A phenylalanine on a short helix stands beside a largely acidic stretch of strands and loops in the target, a GNAT family N-acetyltransferase from Arsenicicoccus. The binder facing this site is an antibody Fv. All structures and binding effects described here are computed, not measured.

Target: MTDVQVTNNPEQHRYEARIDGELAGFAEYQLTDDLAEFTHTEVDPAFEGKGVGSALARYGLDDVREQGTRKVKPTCPFIKGWIERHREYEPLVYGG

Starting Fv: VH: QVQLVQSGAEVKKPGASVKVSCKASGYTFTDNDINWVRQATGQGLEWMGGMNPKNGKTGYAQKFQGRVTMTTNTAISTAYMELSSLRSEDTAVYYCVRVADFLTDDGIVVALDPWGQGTLVTVSS VL: QSVLTQPPSASGTPGQRVTISCSGSSSNIGRRGVSWYQQLPGTAPKLLIYSNYKRLSGVPDRFSGSKSGTSASLAIGGLQSEDEADYYCAAKLSIDSFVYVFGGGTRLTVL

Predicted complex (target, then binder):
Amino acid sequence: MTDVQVTNNPEQHRYEARIDGELAGFAEYQLTDDLAEFTHTEVDPAFEGKGVGSALARYGLDDVREQGTRKVKPTCPFIKGWIERHREYEPLVYGG
Amino acid sequence: QVQLVQSGAEVKKPGASVKVSCKASGYTFTDNDINWVRQATGQGLEWMGGMNPKNGKTGYAQKFQGRVTMTTNTAISTAYMELSSLRSEDTAVYYCVRVADFLTDDGIVVALDPWGQGTLVTVSS
Amino acid sequence: QSVLTQPPSASGTPGQRVTISCSGSSSNIGRRGVSWYQQLPGTAPKLLIYSNYKRLSGVPDRFSGSKSGTSASLAIGGLQSEDEADYYCAAKLSIDSFVYVFGGGTRLTVL
């Protein structure tokens, strides 16, 4: 089982995924008072197939839901497609 | 049909500056980084720098640090590369290129696509 | 100075398979996805292969890429005269960096 560690880096406006201490991917966001816009999700090809993108999506969406102050605007096509496959997150989406 | 269309050829004297433009179409300009790569006649490709048009962040190759400035005008979807204190060895074709996103099952990976047509800058006395 | 090393030239006859190598280090090829670019005479480069082996839409399947350790390869099967071009490998140093490094290029001649 690959151990993907995700953290929030608010100074860089992104969630960061690490495997064995190495940056394996990130999900960028932009915040307003009422929206968290997920704009870009990039994965290092060296870590392809290890669930990095899914870990970023799950952690980031869970974090927004836990804070309770914002809806999600998924302009990143990976996050948008991920939410479509995990419909339990649809109530979090802006305009939903 | 993403396109990058660059400004025309330039002839400059040593010590001058040049500013090459790169107009993008066919995508949302702020969604992707723009890179600049040059190629002297008969030589290989040399990465000069990149810029994120959404937030204005840049990264320059050490060789060009202090001489290159990369900017954008997002209202007209145009990137610019300015190279100052020109020397004869700066004679090259200058390309802008988009850092394109490729969706995979586990995220997005990037590569350079498409390239502009190139702008010849000739530096001669 | 990051270095990706390619042979300066390669050649083959129509119908042959030709392989172009790209040697790097653990800090670039060993950790990063490799992309390959074709530059026909007098034209801008164009993307062929990204993420080590994935072909851009419209690229013929006779072009293939691979990576092993700190070395990558572009293979061109069924060589055709229009494949005569310069070929460059490239890698991004990290996803957290703007920096790309290019190989020195390989001039492929179709005899």
């Amino acid at each position: 089982m690959t151990d993907v560690q995700v953290t929030n880096n608010p100074e860089q406006h992104r969630y960061e995924a690490r495997i064995d201490g190495e940056l394996a991917g990130f999900a960028e966001y932009q915040l307003t008072d009422d929206l968290a816009e997920f704009t870009h999700t990039e994965v290092d090809p060296a870590f392809e197939g290890k669930g990095v993108g899914s870990a970023l999506a799950r952690y980031g969406l869970d974090d927004v839901r836990e804070q309770g102050t914002r809806k999600v605007k998924p302009t990143c096509p990976f996050i948008k497609g991920w939410i479509e496959r995990h419909r339990e997150y649809e109530p979090l989406v802006y305009g939903g | 049909q993403v396109q990058l269309v660059q400004s025309g050829a330039e002839v400059k004297k040593p010590g001058a500056s040049v500013k090459v433009s790169c107009k993008a179409s066919g995508y949302t300009f702020t969604d992707n980084d723009i890179n600049w790569v040059r190629q002297a006649t008969g030589q290989g490709l040399e990465w000069m720098g990149g810029m994120n048009p959404k937030n204005g962040k840049t990264g320059y190759a050490q060789k060009f640090q202090g001489r290159v400035t990369m900017t954008t005008n997002t209202a007209i979807s145009t990137a610019y590369m300015e190279l100052s204190s020109l020397r004869s060895e700066d004679t090259a074709v200058y390309y802008c290129v988009r850092v394109a996103d490729f969706l995979t099952d586990d995220g997005i990976v990037v590569a350079l696509d498409p390239w502009g047509q190139g702008t010849l800058v000739t530096v001669s006395s | 100075q990051s270095v990706l090393t390619q042979p300066p030239s390669a050649s083959g006859t129509p119908g042959q398979r030709v392989t172009i190598s790209c040697s790097g280090s653990s800090s670039n090829i060993g950790r990063r996805g490799v992309s390959w670019y074709q530059q026909l005479p007098g034209t801008a480069p164009k993307l062929l292969i990204y993420s080590n082996y994935k072909r851009l839409s419209g690229v013929p399947d006779r072009f293939s890429g691979s990576k092993s350790g700190t070395s990558a390869s572009l293979a061109i099967g069924g060589l055709q005269s229009e494949d005569e071009a310069d070929y460059y490998c490239a890698a991004k140093l990290s996803i957290d960096s703007f920096v790309y490094v290019f190989g020195g290029g390989t001039r492929l001649t179709v005899l």

Numbering runs sequentially along each chain, not by an antibody scheme, and residues without a chain label are the target's. The phenylalanine, F78, meets heavy-chain L103 and I108 of CDR-H3, while the light chain sets basic side chains against E22, E42, D44 and E48.

## Mutant 1: CDR-H3 and CDR-L1

Heavy-chain T104G + light-chain G33F replaces a threonine grazing F78 and a glycine grazing P45. The pair is predicted to destabilize the complex severely, so the start remains the working design. The mutant cannot be placed reliably on the target. There may be no room for a ring beside P45, but either substitution could be responsible.

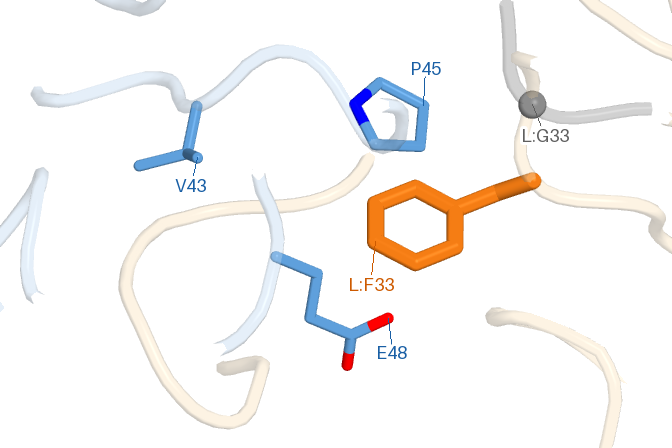
Light-chain G33F with target V43, P45 and E48, showing the old side chain in gray, the new in orange and the target's residues in blue. Each close-up shows one of several predicted models, with close polar atoms joined by dashes; the text goes by what most predictions agree on, which may be fewer bonds.

## Mutant 2: CDR-H3 and CDR-L1

Heavy-chain T104I + light-chain R32Q changes the same threonine, along with an arginine salt-bridged to D44. This is predicted to stabilize the complex and becomes the working design. The isoleucine rests against E48, the glutamine hydrogen-bonds to D44, and heavy-chain D106 trades a hydrogen bond to the K50 backbone for one to that of S54. Added packing plausibly outweighs the lost charge pair, though the substitutions are not separated.

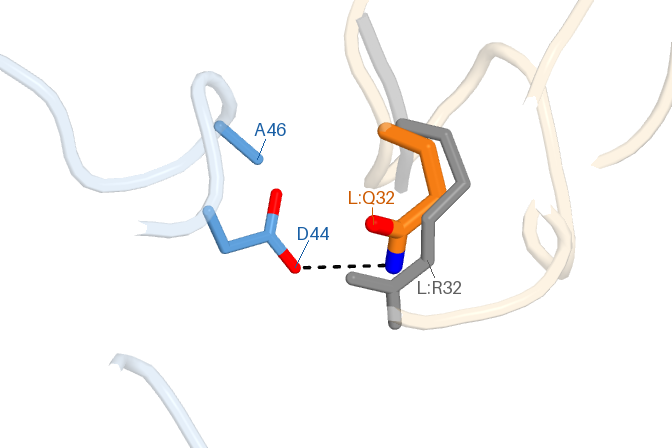
Light-chain R32Q with target D44 and A46.

## Mutant 3: CDR-L1

Light-chain R31K exchanges the arginine paired with E22 for lysine. Predicted stability is essentially unchanged, and the working design keeps arginine. Lysine makes the same salt bridge, suggesting that either positive group serves here.

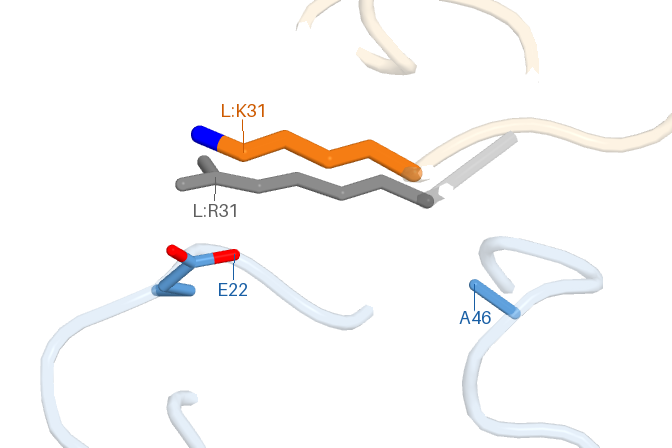
Light-chain R31K with target E22 and A46.

## Mutant 4: CDR-H3

Heavy-chain I104Y puts an aromatic ring where isoleucine lies against E48. It is predicted to destabilize the complex and is dropped. Tyrosine still contacts E48, but light-chain S51 loses its hydrogen bond to that glutamate. The larger side chain may disturb a spot that both chains share.

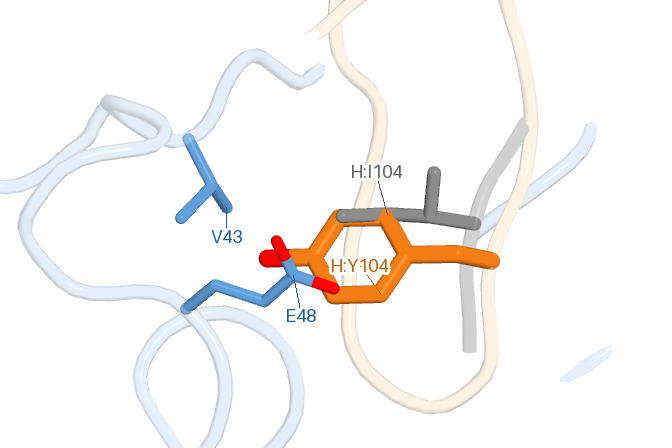
Heavy-chain I104Y with target V43 and E48.

## Mutant 5: CDR-H3

Heavy-chain D101S removes a carboxylate that only brushes H40. The prediction is a more stable complex, and serine joins the working design. Its contact with H40 is just as marginal, so the contacts do not explain the gain. Shedding negative charge near an acidic surface is one possibility.

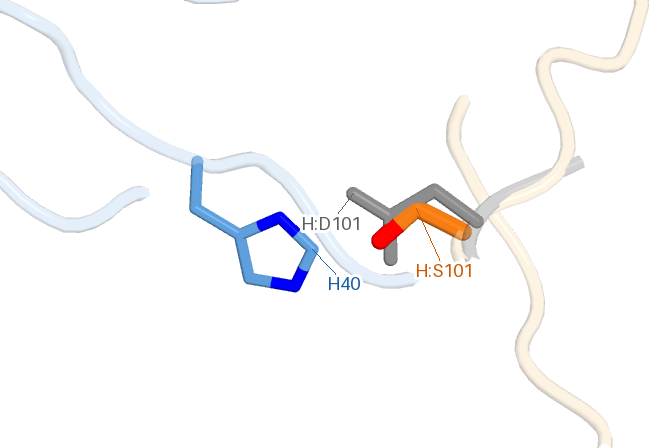
Heavy-chain D101S with target H40.

## Mutant 6: CDR-L3

Light-chain I95Y enlarges a residue nestled among L23, F26, E42, V43 and D44. A large destabilization is predicted, so isoleucine stays. No trustworthy arrangement of the complex emerges. The likely reading is that this patch of sheet fits isoleucine closely and cannot accommodate a long, rigid ring.

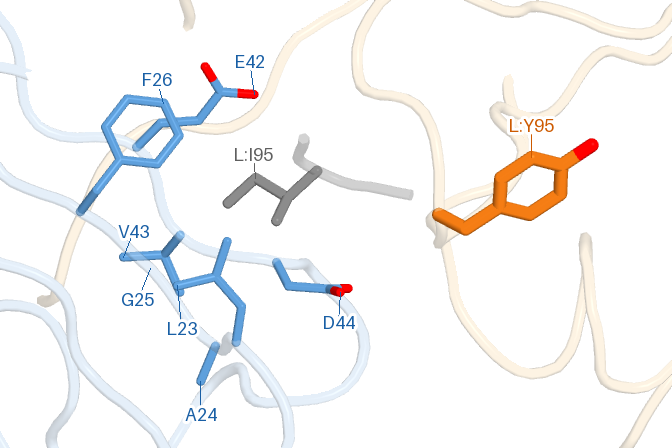
Light-chain I95Y laid onto the earlier design's pose, with target L23, F26, E42, V43 and D44.

## Mutant 7: CDR-H1 and CDR-L1

Heavy-chain D31S + light-chain Q32R alters an aspartate with no lasting target contact and the glutamine hydrogen-bonded to D44. Together they are predicted to stabilize the complex, and both are carried forward. The restored arginine regains its salt bridge to D44, while the serine makes no steady contact. The bridge is the more visible explanation, but removing an acid may also help.

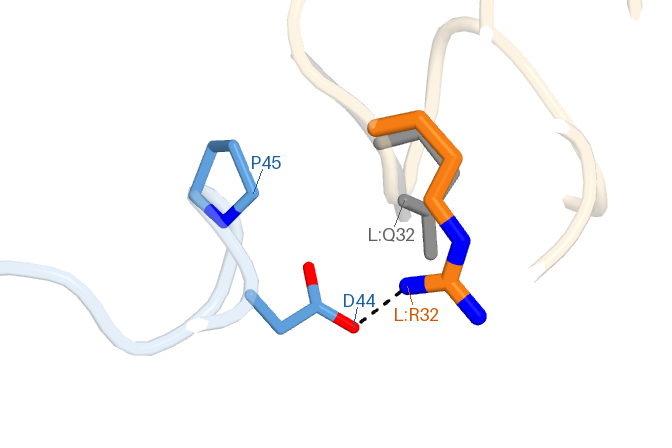
Light-chain Q32R with target D44 and P45.

## Mutant 8: CDR-H3

Heavy-chain S101D + I104T returns the serine near H40 and the isoleucine on E48 to their starting identities. This is predicted to destabilize the complex greatly, and neither reversion is kept. The aspartate skims H40, and the threonine leaves E48 for a faint contact with F78. Heavy-chain D106 also loses its packing against G53 and a hydrogen bond to S54, so these positions may help seat the rest of the loop.

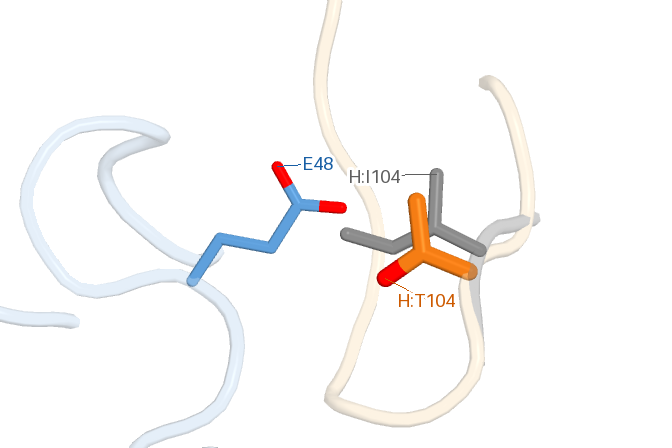
Heavy-chain I104T with target E48.

## Mutant 9: CDR-H3 and CDR-L1

Heavy-chain G107S + light-chain G33P replaces two glycines, the first lightly touching T41, V43 and F78, the second P45. Strong destabilization is predicted, and both glycines stay. The modelled placement is too uncertain to read contacts from. Glycine permits close approach and unusual backbone angles, and either loop might depend on that.

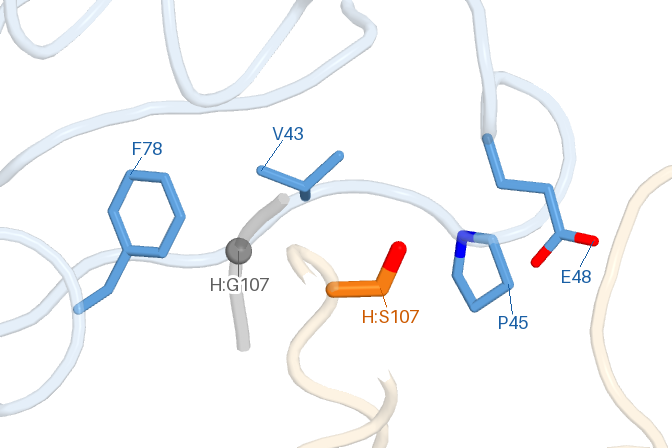
Heavy-chain G107S with target V43, P45, E48 and F78.

## Mutant 10: CDR-L1

Light-chain R32N swaps the arginine bridging to D44 for a short, neutral amide. The substitution is predicted to destabilize the complex, so arginine remains. Asparagine hardly reaches D44, heavy-chain K57 loses a hydrogen bond to Q12, and light-chain I95 slips off V43. As a lone substitution, it supports the idea that length and positive charge are useful opposite D44.

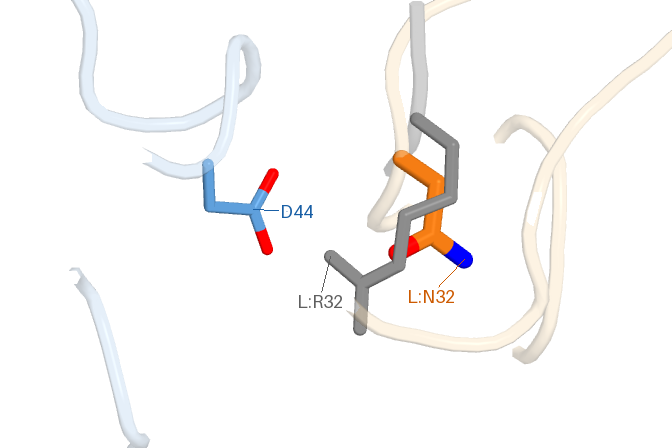
Light-chain R32N with target D44.

## Mutant 11: CDR-H2 and CDR-L3

Heavy-chain N52D + light-chain V99I changes an asparagine at the fringe of E28 and a valine without steady target contact. The combination is predicted to stabilize the complex and becomes the working design. The contacts do not say why: the aspartate puts like charge near E28, and the isoleucine still does not engage the target. An effect on either loop's shape is conceivable, but neither substitution can be credited.

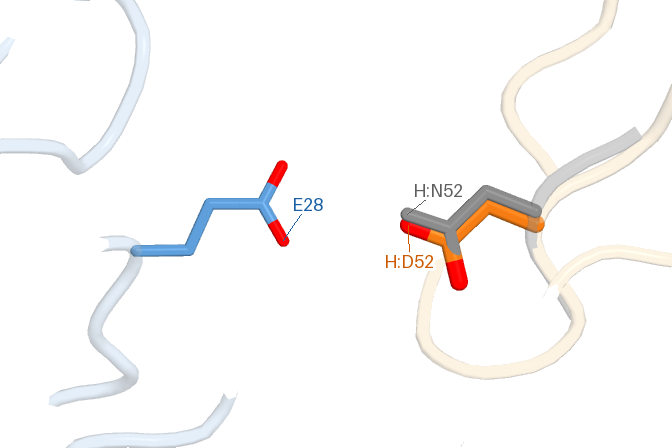
Heavy-chain N52D with target E28.

## Mutant 12: CDR-H3 and CDR-L3

Heavy-chain I104H + light-chain I95W puts rings in place of the isoleucine on E48 and the one beside L23 and F26. The complex is predicted to be sharply destabilized, and the working design stands. No dependable binding geometry is found. Tyrosine was unfavorable at each position separately, so both rings may fit poorly.

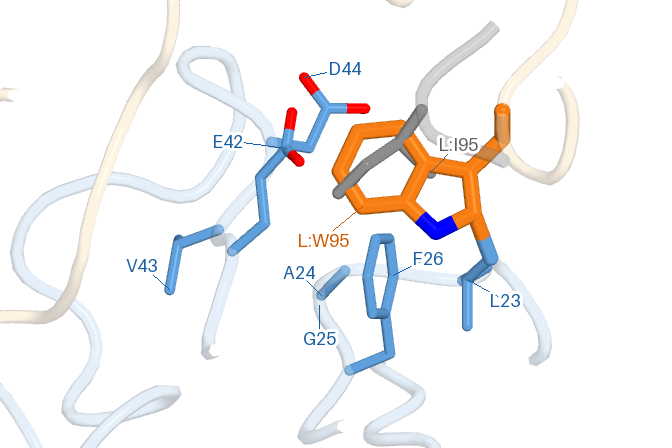
Light-chain I95W with target L23, F26, E42, V43 and D44.

## Mutant 13: CDR-L1 and CDR-L3

Light-chain G33R + I95L adds a long side chain at the glycine next to P45 and shifts the branch point of the isoleucine on the sheet. The pair is predicted to destabilize the complex severely and is discarded. Again the Fv cannot be positioned with confidence. Every mutant replacing light-chain G33 has fared this way, which suggests crowding, but each carries a second substitution. Whether leucine alone would be tolerated remains open.

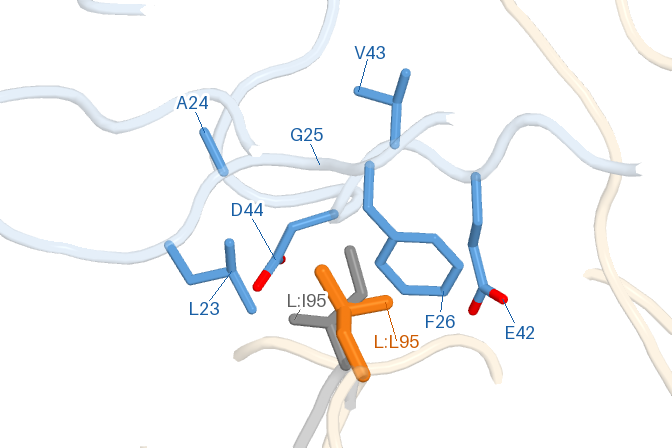
Light-chain I95L with target L23, F26, E42, V43 and D44.

## Mutant 14: CDR-H3 and CDR-L1

Heavy-chain D106G + light-chain R31S removes an aspartate hydrogen-bonded to the backbone of V52, G53 and S54, and the arginine paired with E22. Predicted stability falls steeply, so both original residues stay. Glycine keeps only the main-chain hydrogen bond to G53, and serine merely brushes E22, D44 and A46. A carboxylate suits the free backbone NH groups at the start of a helix, so losing it is probably costly, though the salt bridge disappears too.

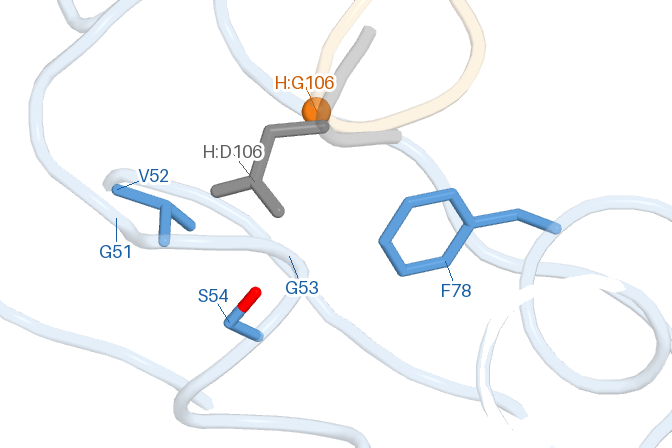
Heavy-chain D106G with target G51, V52, G53, S54 and F78.

## Mutant 15: CDR-H2 and CDR-L2

Heavy-chain K54N + light-chain S51R replaces a lysine that bridges to E28 and leans on T39, and a serine now only glancing off P45 and E48. This is predicted to destabilize the complex greatly and is not adopted. The asparagine hydrogen-bonds to Q30, and the arginine pairs with E48 while light-chain K54 loses its own bridge there. Light-chain R31 gains a bridge to D44, but heavy-chain I108 loses contact with H40 and its backbone pairing with T41. The new contacts apparently fail to repay those given up.

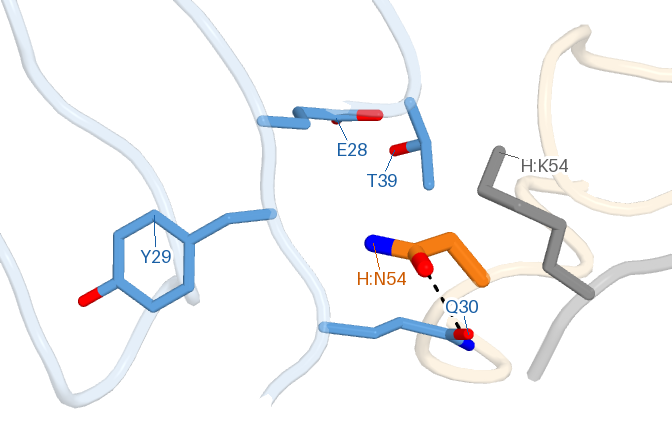
Heavy-chain K54N with target E28, Y29, Q30 and T39.

## The resulting design

Mutant 11 is the best overall, with a confidently modelled interface and a complex predicted to be far more stable than at the start. It carries heavy-chain D31S + N52D + D101S + T104I and light-chain V99I.

Final Fv: VH: QVQLVQSGAEVKKPGASVKVSCKASGYTFTSNDINWVRQATGQGLEWMGGMDPKNGKTGYAQKFQGRVTMTTNTAISTAYMELSSLRSEDTAVYYCVRVASFLIDDGIVVALDPWGQGTLVTVSS VL: QSVLTQPPSASGTPGQRVTISCSGSSSNIGRRGVSWYQQLPGTAPKLLIYSNYKRLSGVPDRFSGSKSGTSASLAIGGLQSEDEADYYCAAKLSIDSFIYVFGGGTRLTVL

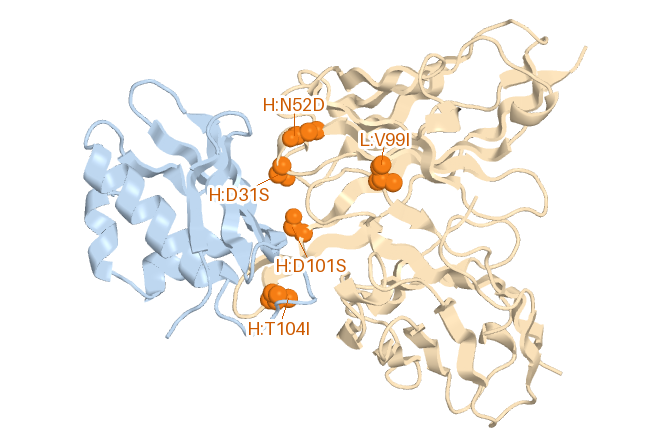
The whole final complex, with the target pale blue, the binder pale orange and side chains that differ from the start as orange spheres.

The predictions favor a CDR-H3 that caps the helix at V52 to S54 with heavy-chain D106, covers F78 with aliphatic heavy-chain L103 and I108, and pairs the latter's backbone with T41 and V43. They prefer isoleucine at heavy-chain 104, against E48, and serine over aspartate at heavy-chain 101. Light-chain I95 supplies compact hydrophobic packing on L23 and F26.

Around this core, the favored design answers the target's acids with positive charge: arginine or lysine at light-chain 31 for E22, light-chain R32 for D44, light-chain K92 for E42, light-chain K54 for E48 and heavy-chain K54 for E28. Light-chain D96 meets R14. The predictions argue against aromatic rings at heavy-chain 104 or light-chain 95, and against shortening light-chain R32 to asparagine. On the weaker evidence of paired substitutions, they also favor keeping the other salt bridges intact and leaving light-chain G33 and heavy-chain G107 as glycines.